# Mutating a nanobody against a polymerase beta nucleotidyltransferase domain

The surface this nanobody covered had two parts: a helix displaying both hydrophobic and polar side chains, and a neighbouring patch of strands and loops bearing several aspartates. The target was a polymerase beta nucleotidyltransferase domain-containing protein from Burkholderiales. Every structure and outcome here was computed, and none was measured.

Target sequence: MSQPKDFGLSQRALDALRALFATCGPVRRAIVYGSRAKGNFREGSDIDIALDAPDLPFDALLRLSTQIDDLMLPWQVDLAVVSQIDNPDLLAHIDRVGKVLWKRPAAENSDHAR

Starting nanobody: QVQLVESGGGLVQAGGSLRLSCAASGRSLSDYVLAWFRQAPGKEREFVAAVDIDGDTYYADSVKGRFTISRDNAKNTVFLQMNSLKPEDTAVYYCAAFRYKPGNGPRVTPDYWGQGTQVTVSS

Structure prediction before any mutation:
């Protein structure tokens, strides 16, 4: 996918979410799935986001969730971590319909920090 | 309607102990991740501890070894035992309940927050 879609969100909401993900170093991608990715959502539908973040500590995940809640968005944002999903039907769904909301820039193809 | 009510806060001297309780009403939270956060004046709210639905516990580095989180699902209550308190532990402490959806792994979306209880640790 060469360009993220708006998923039924305002540009302000998209920018705010992307800014938060950018500040959370272990997050490599944020992937929208569910109805917002398929385009069949209703007004007020939750936004389901799967994080490609295998090194994200649990406390950092909880802190990220509270930072998103503090944005006071009119919709509920549900976060899941891809590496912790054990439901194969959900993983297949994310692979099939998932759309990247944000990806950490690839300008550092040589791994610089560990 | 779901309500989380914290109690057990107060004033304590450095080195002392407090036990916070957070009782939930309106629904069972046995399927939720239960957590404590705190906020000191002029600071962002920060994570303290969590207990997931399987009973596994997680702690911020600043409280490891001093604080213990536990839950009693029959009483719909989460606790925070705080030992060896320091002045930097001074904050308003909030309990929170985060949704968990079986089969999809842990999903940590905050559904409920308490109103907070003040903990003040004097030197």
């Amino acid at each position: 996918m060469s360009q993220p879609k708006d998923f039924g969100l305002s540009q302000r909401a998209l920018d705010a979410l992307r800014a938060l993900f950018a500040t959370c170093g272990p997050v490599r991608r944020a992937i929208v799935y569910g109805s917002r990715a398929k385009g069949n959502f209703r007004e007020g539908s939750d936004i389901d986001i799967a994080l490609d973040a295998p090194d994200l500590p649990f406390d950092a995940l909880l802190r990220l969730s509270t930072q998103i809640d503090d944005l006071m968005l009119p919709w509920q944002v549900d976060l899941a971590v891809v590496s912790q999903i054990d439901n194969p039907d959900l993983l297949a769904h994310i692979d099939r319909v998932g759309k990247v909301l944000w990806k950490r820039p690839a300008a550092e193809n040589s791994d610089h920090a560990r | 309607q779901v309500q989380l009510v914290e109690s057990g806060g107060g004033l304590v001297q450095a080195g002392g102990s407090l036990r916070l309780s957070c009782a939930a009403s309106g629904r069972s939270l046995s399927d939720y991740v239960l957590a404590w956060f705190r906020q000191a004046p002029g600071k962002e709210r920060e994570f303290v501890a969590a207990v997931d639905i399987d009973g596994d516990t997680y702690y911020a580095d600043s409280v490891k070894g001093r604080f213990t989180i536990s839950r009693d699902n029959a009483k719909n209550t989460v606790f925070l035992q705080m030992n060896s308190l320091k002045p930097e532990d001074t904050a308003v402490y909030y309990c929170a309940a985060f949704r968990y959806k079986p089969g999809n792994g842990p999903r940590v979306t905050p559904d409920y927050w308490g109103q907070g209880t003040q903990v003040t640790v004097s030197s």

Numbering runs sequentially along each chain rather than following an antibody scheme. Each mutant was built from and compared with the parent sequence, meaning the best design up to that point.

## Ala50Asn

Ala50Asn, in CDR2, weakened predicted binding. The alanine had only grazed target Leu62, and the mutant could not be placed reliably on the target. A larger, polar amide may have been a poor neighbour for that leucine.

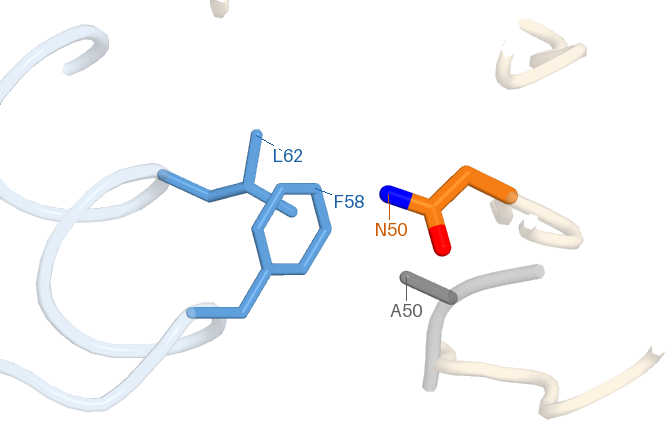
Ala50Asn near target Phe58 and Leu62, with the old side chain gray, the new one orange and target residues blue. The close-ups each come from a single predicted structure, whose polar contacts are dashed; some don't hold up in repeat predictions, and the text doesn't count them.

## Tyr58Leu and Phe98Val

Combining Tyr58Leu in CDR2 with Phe98Val in CDR3 gave weaker predicted binding. The binder's Tyr58 had rested against target Phe58, and its Phe98 against target Leu62 and Thr66. Both rings became smaller aliphatic groups and no dependable pose emerged, but this mutant alone could not apportion the loss.

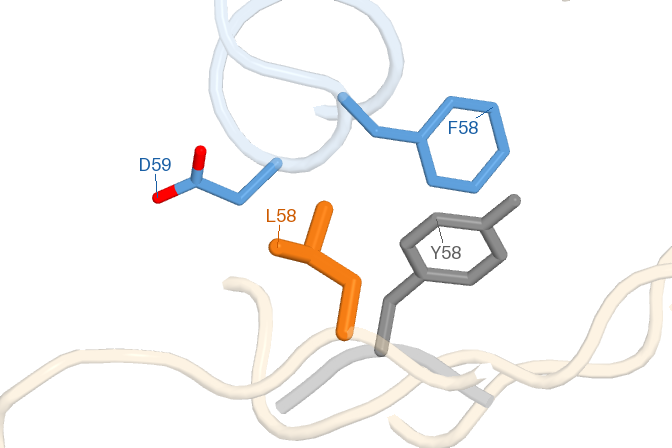
Tyr58Leu beside target Phe58 and Asp59.

## Phe98Leu and Thr109Glu

Predicted binding was weaker with Phe98Leu and Thr109Glu, both in CDR3. The pair removed a ring from the target helix and put a negative charge where threonine had hydrogen-bonded to target Asp78. Lost packing or charge repulsion could each have contributed, though the pose was too uncertain to tell.

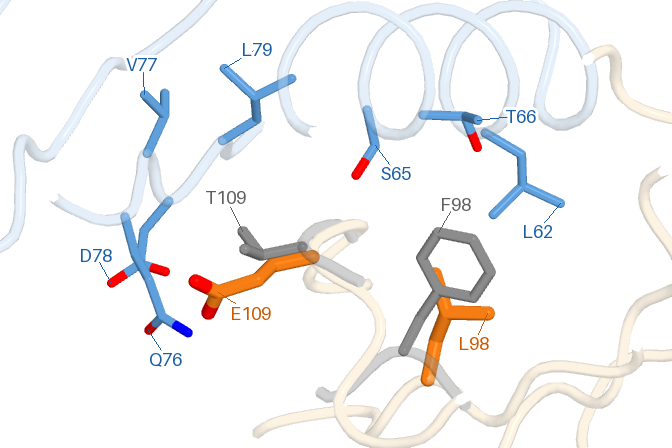
Phe98Leu and Thr109Glu with target residues including Leu62, Thr66 and Asp78.

## Gly103Ala

Gly103Ala, in CDR3, left predicted binding about the same, so it was not kept. Glycine had formed a backbone-to-backbone hydrogen bond with target Asn87, which alanine only brushed. That bond apparently contributed little.

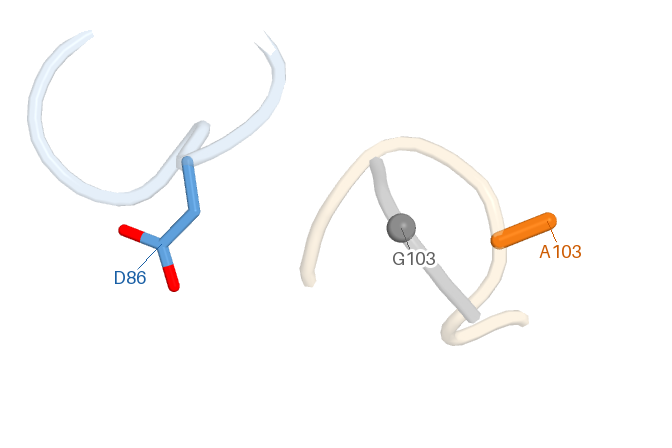
Gly103Ala near target Asp86.

## Tyr58Arg

With Tyr58Arg, predicted binding became weaker. Tyrosine had lain against target Phe58, whereas the mutant had no trustworthy pose. Arginine can stack on aromatic rings, but its flexible, charged side chain seemingly could not replace tyrosine here.

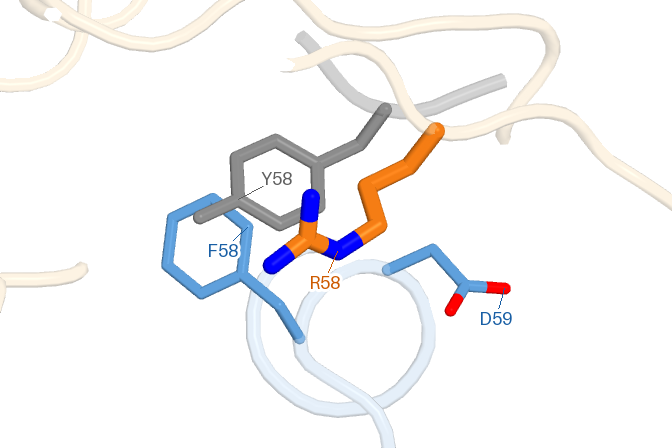
Tyr58Arg next to target Phe58 and Asp59.

## Gly103Tyr and Gly105Asp

The CDR3 pair Gly103Tyr and Gly105Asp weakened predicted binding. Gly103 had bonded to the backbone of target Asn87, and Gly105 had lightly touched target Gln84. The mutant's placement was uncertain. Added bulk, added charge or lost flexibility might have disturbed the loop, and neither mutation could be singled out.

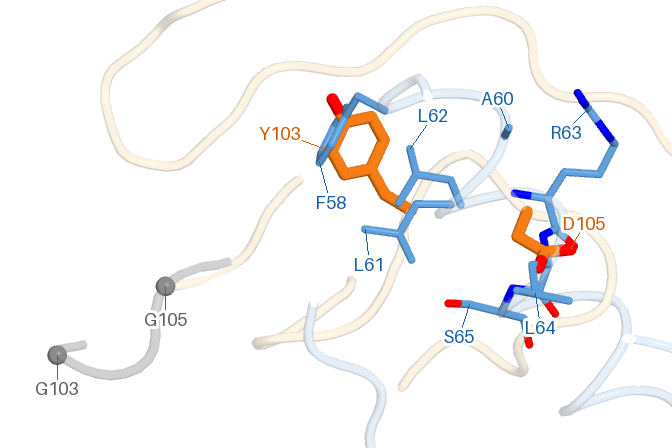
Gly103Tyr and Gly105Asp laid onto the earlier design's pose, with target Phe58 and Ala60 through Ser65.

## Phe98Pro

Phe98Pro made predicted binding weaker. Phenylalanine had covered target Leu62 and Thr66, and with proline no convincing complex was found. Proline has far less reach and restricts the backbone, either of which could have mattered at the base of CDR3.

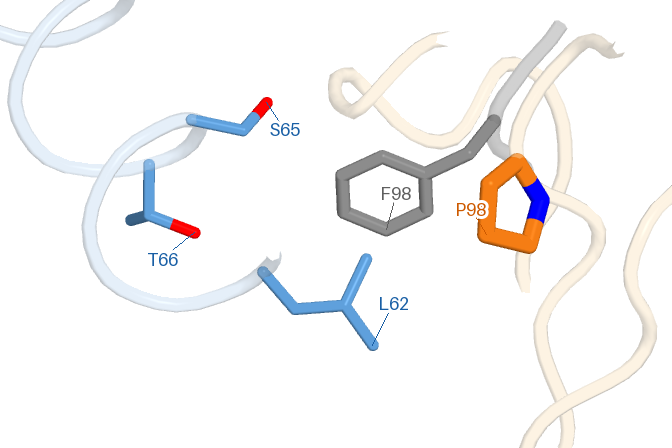
Phe98Pro facing target Leu62, Ser65 and Thr66.

## Tyr58Gly

Weaker predicted binding followed Tyr58Gly. It removed the whole side chain that had met target Phe58, and the pose became unreliable. Together with the arginine result, this suggested that the aromatic pairing helped seat the nanobody.

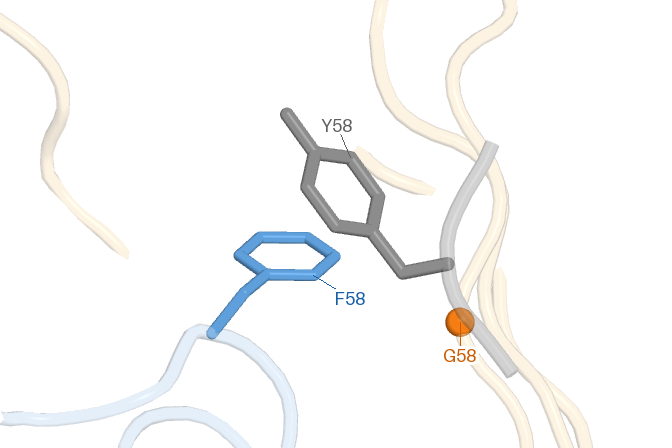
Tyr58Gly opposite target Phe58.

## Val33Trp

Val33Trp, in CDR1, also weakened predicted binding. Valine had sat against target Phe58, while the tryptophan mutant found no well-defined position. Tryptophan offers more hydrophobic surface, but there was perhaps no room for it.

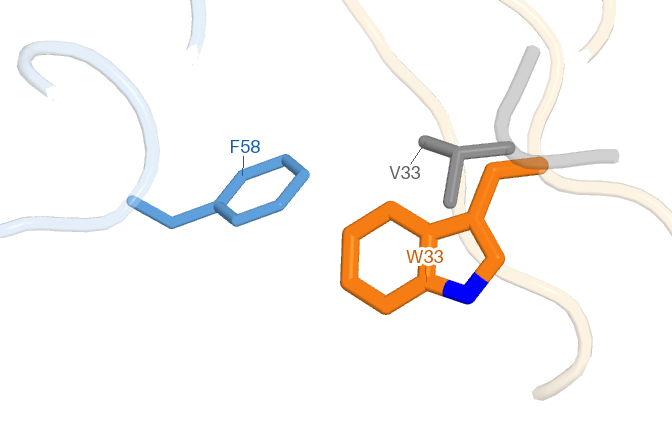
Val33Trp beside target Phe58.

## Phe98Val

On its own, Phe98Val gave weaker predicted binding. The mutant again lacked a reliable pose, so this mutation was harmful even with the binder's Tyr58 intact. Valine was probably too short to span target Leu62 and Thr66 as phenylalanine had.

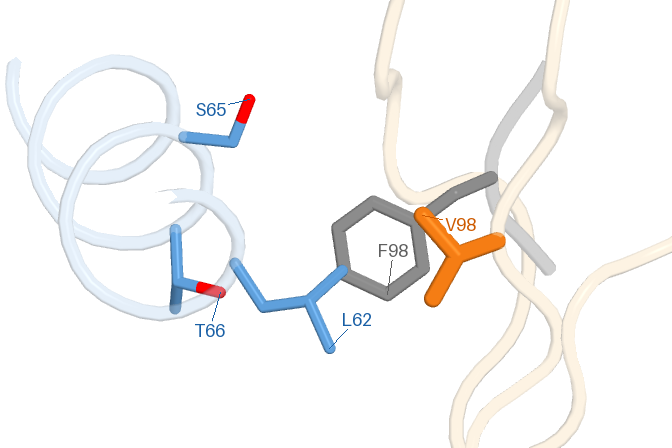
Phe98Val near target Leu62, Ser65 and Thr66.

## Phe98Tyr

Predicted binding was essentially unchanged by Phe98Tyr, and the parent sequence stayed. Tyrosine preserved the packing against target Leu62 and traded packing on Thr66 for a hydrogen bond to it. As the only tolerated replacement here, it suggested that the aromatic ring was what mattered.

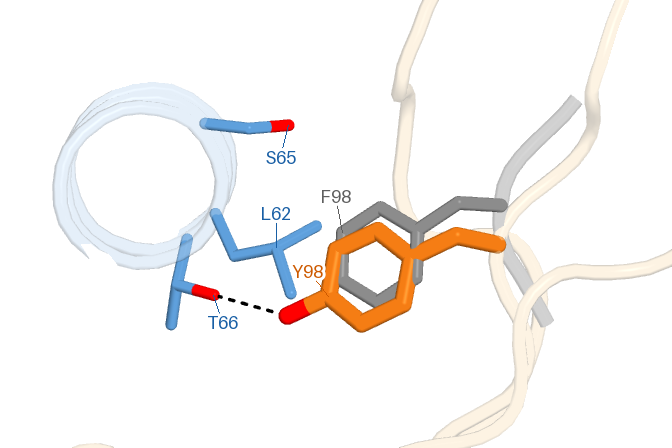
Phe98Tyr alongside target Leu62, Ser65 and Thr66.

## Asp111Pro

Asp111Pro, in CDR3, made predicted binding far stronger and gave a new parent sequence. Aspartate had hardly reached target Gln76, whereas proline nestled against Thr66 and Asp69 on the target helix. Likely reasons included this packing, a stiffer loop and the removal of a negative charge near an acidic surface.

Contacts shifted elsewhere too. The binder's Val33 gained packing with target Leu62, Phe98 reached target Ser65, and the Thr109 backbone hydrogen-bonded to that serine. Meanwhile, binder Asn104 stopped packing against target Leu90, and binder Val108 left target Phe58 and Leu62.

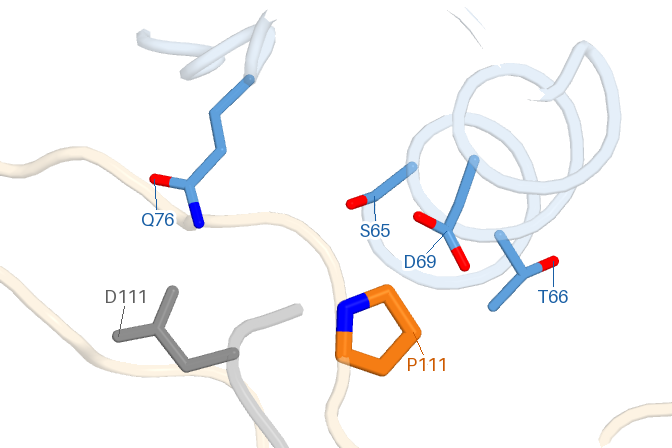
Asp111Pro among target Ser65, Thr66, Asp69 and Gln76.

## Thr109Gly

Thr109Gly strengthened predicted binding and joined Pro111 in the parent sequence. Both threonine and glycine made a backbone hydrogen bond to target Ser65, so the contacts did not explain the gain. Glycine may have let the loop bend more comfortably.

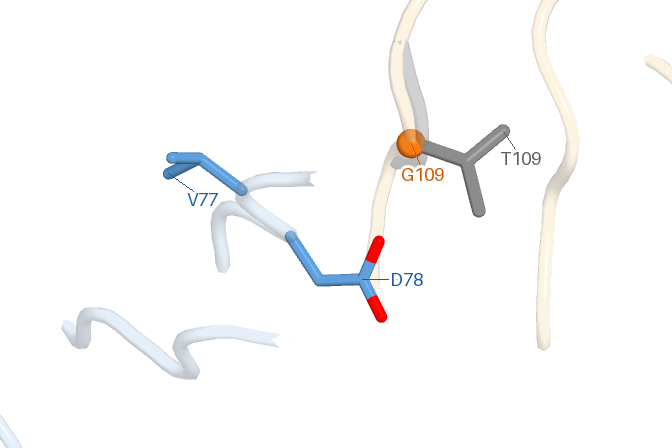
Thr109Gly near target Val77 and Asp78.

## Arg107Lys and Val108Leu

Predicted binding was stronger with the CDR3 mutations Arg107Lys and Val108Leu, and both were carried forward. In the parent sequence, arginine had formed a salt bridge with target Asp48 and packed against Asp78 and Ala80. Lysine kept those contacts and added a salt bridge to Asp78.

Leucine, like valine, lay against target Leu61 and made a backbone-to-backbone hydrogen bond with Leu79. The binder's Phe37 also picked up packing with target Leu62. Better charge pairing and a fuller hydrophobic fit were both plausible, but neither mutation was tested alone.

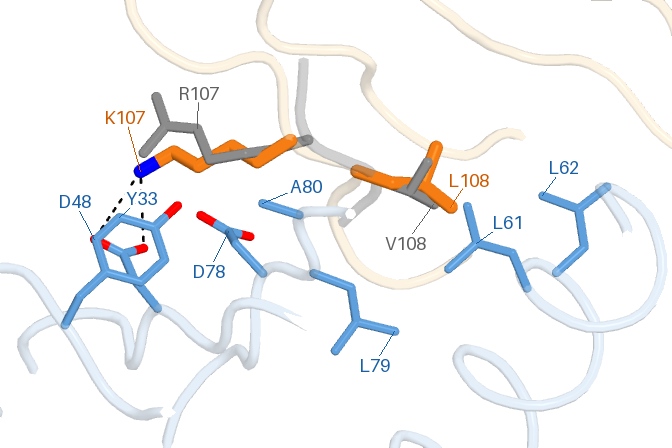
Arg107Lys and Val108Leu with target residues including Asp48, Leu61, Asp78 and Leu79.

## Leu108Ile

Leu108Ile made little difference to predicted binding, so leucine stayed. Isoleucine retained the contact with target Leu61 and the backbone bond to Leu79. The site seemed indifferent to where the side chain branched.

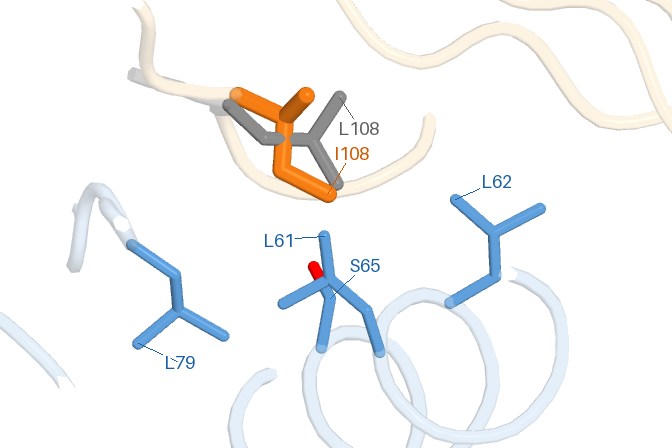
Leu108Ile near target Leu61, Leu62, Ser65 and Leu79.

## Leu29Ile

After Leu29Ile in CDR1, predicted binding remained about level, and the mutation was dropped. Neither residue made a consistent contact with the target, which fitted the lack of effect from so conservative a swap.

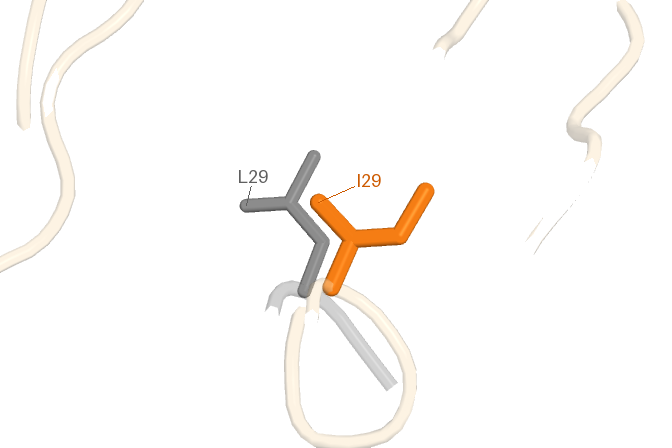
Leu29Ile, with no target residue close enough to be drawn.

## Asn104Arg and Pro106Ala

Together, Asn104Arg and Pro106Ala in CDR3 left predicted binding much as it was, and neither was kept. Asparagine had skimmed target Ile85, Asn87 and Leu90, while arginine skimmed only Leu90. Proline's packing against target Ile85 gave way to faint alanine contacts with Leu79, Ala80 and Gln84, and binder Pro110 lost its packing on target Asp69. This stretch of the loop appeared forgiving, although opposing effects could have cancelled.

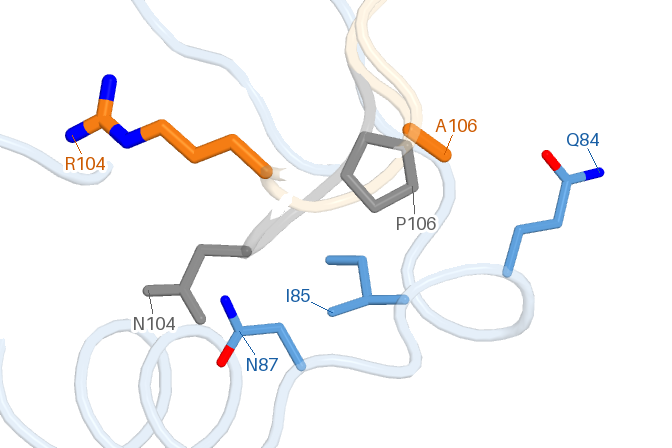
Asn104Arg and Pro106Ala near target Gln84, Ile85 and Asn87.

## Pro111Ala

Pro111Ala weakened predicted binding, so proline was retained. Alanine made a backbone hydrogen bond to target Asp69 but lost proline's packing against Thr66 and Asp69. Binder Phe98 also lost its packing on target Thr66, as did binder Pro110 on Asp69. Since alanine is uncharged too, proline's advantage probably went beyond removing the original aspartate and involved its ring or its rigidity.

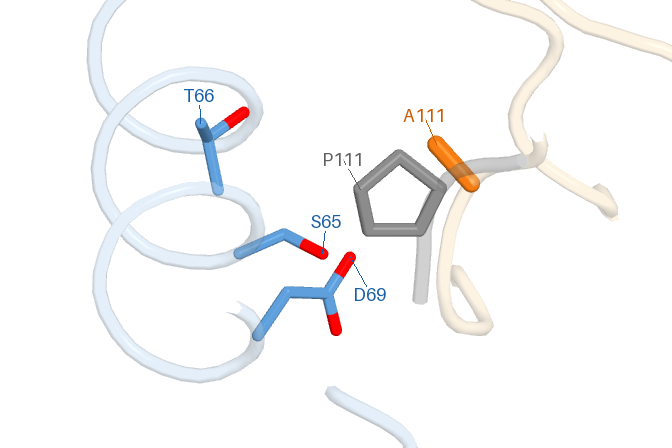
Pro111Ala beside target Ser65, Thr66 and Asp69.

## The best design and what this target wants

The best design carried Arg107Lys, Val108Leu, Thr109Gly and Asp111Pro, all in CDR3. Its predicted binding was far stronger than that of the starting nanobody, and its interface was modelled with confidence.

Final sequence: QVQLVESGGGLVQAGGSLRLSCAASGRSLSDYVLAWFRQAPGKEREFVAAVDIDGDTYYADSVKGRFTISRDNAKNTVFLQMNSLKPEDTAVYYCAAFRYKPGNGPKLGPPYWGQGTQVTVSS

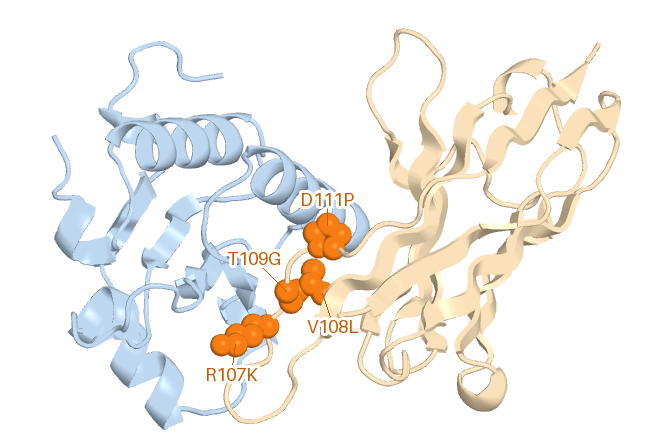
The whole final complex, with the target pale blue, the binder pale orange and the side chains that differ from the start shown as orange spheres.

On the target helix, the predictions favored hydrophobic cover for Phe58, Leu62 and Thr66. That meant a compact residue at binder position 33, tyrosine at 58, phenylalanine or tyrosine at 98, and proline at 111. The framework's Phe37, Phe47 and Trp113 completed this cover, and its Arg45 paired with target Asp70, though none of those four was varied.

At the acidic patch, the favored design presented positive charge: binder Lys107 paired with target Asp48 and Asp78, and the unmutated Lys101 with target Asp46 and Asp78. Leucine or isoleucine suited binder position 108, where the side chain met target Leu61 and the backbone bonded to Leu79. Glycine was preferred to threonine at binder position 109.

The predictions argued against losing the aromatic rings at binder positions 58 and 98, or placing tryptophan at 33, asparagine at 50, or aspartate or alanine at 111. Acidic residues introduced at 105 and 109 also appeared in mutants predicted to bind more weakly, but only alongside other mutations, so that warning was less certain.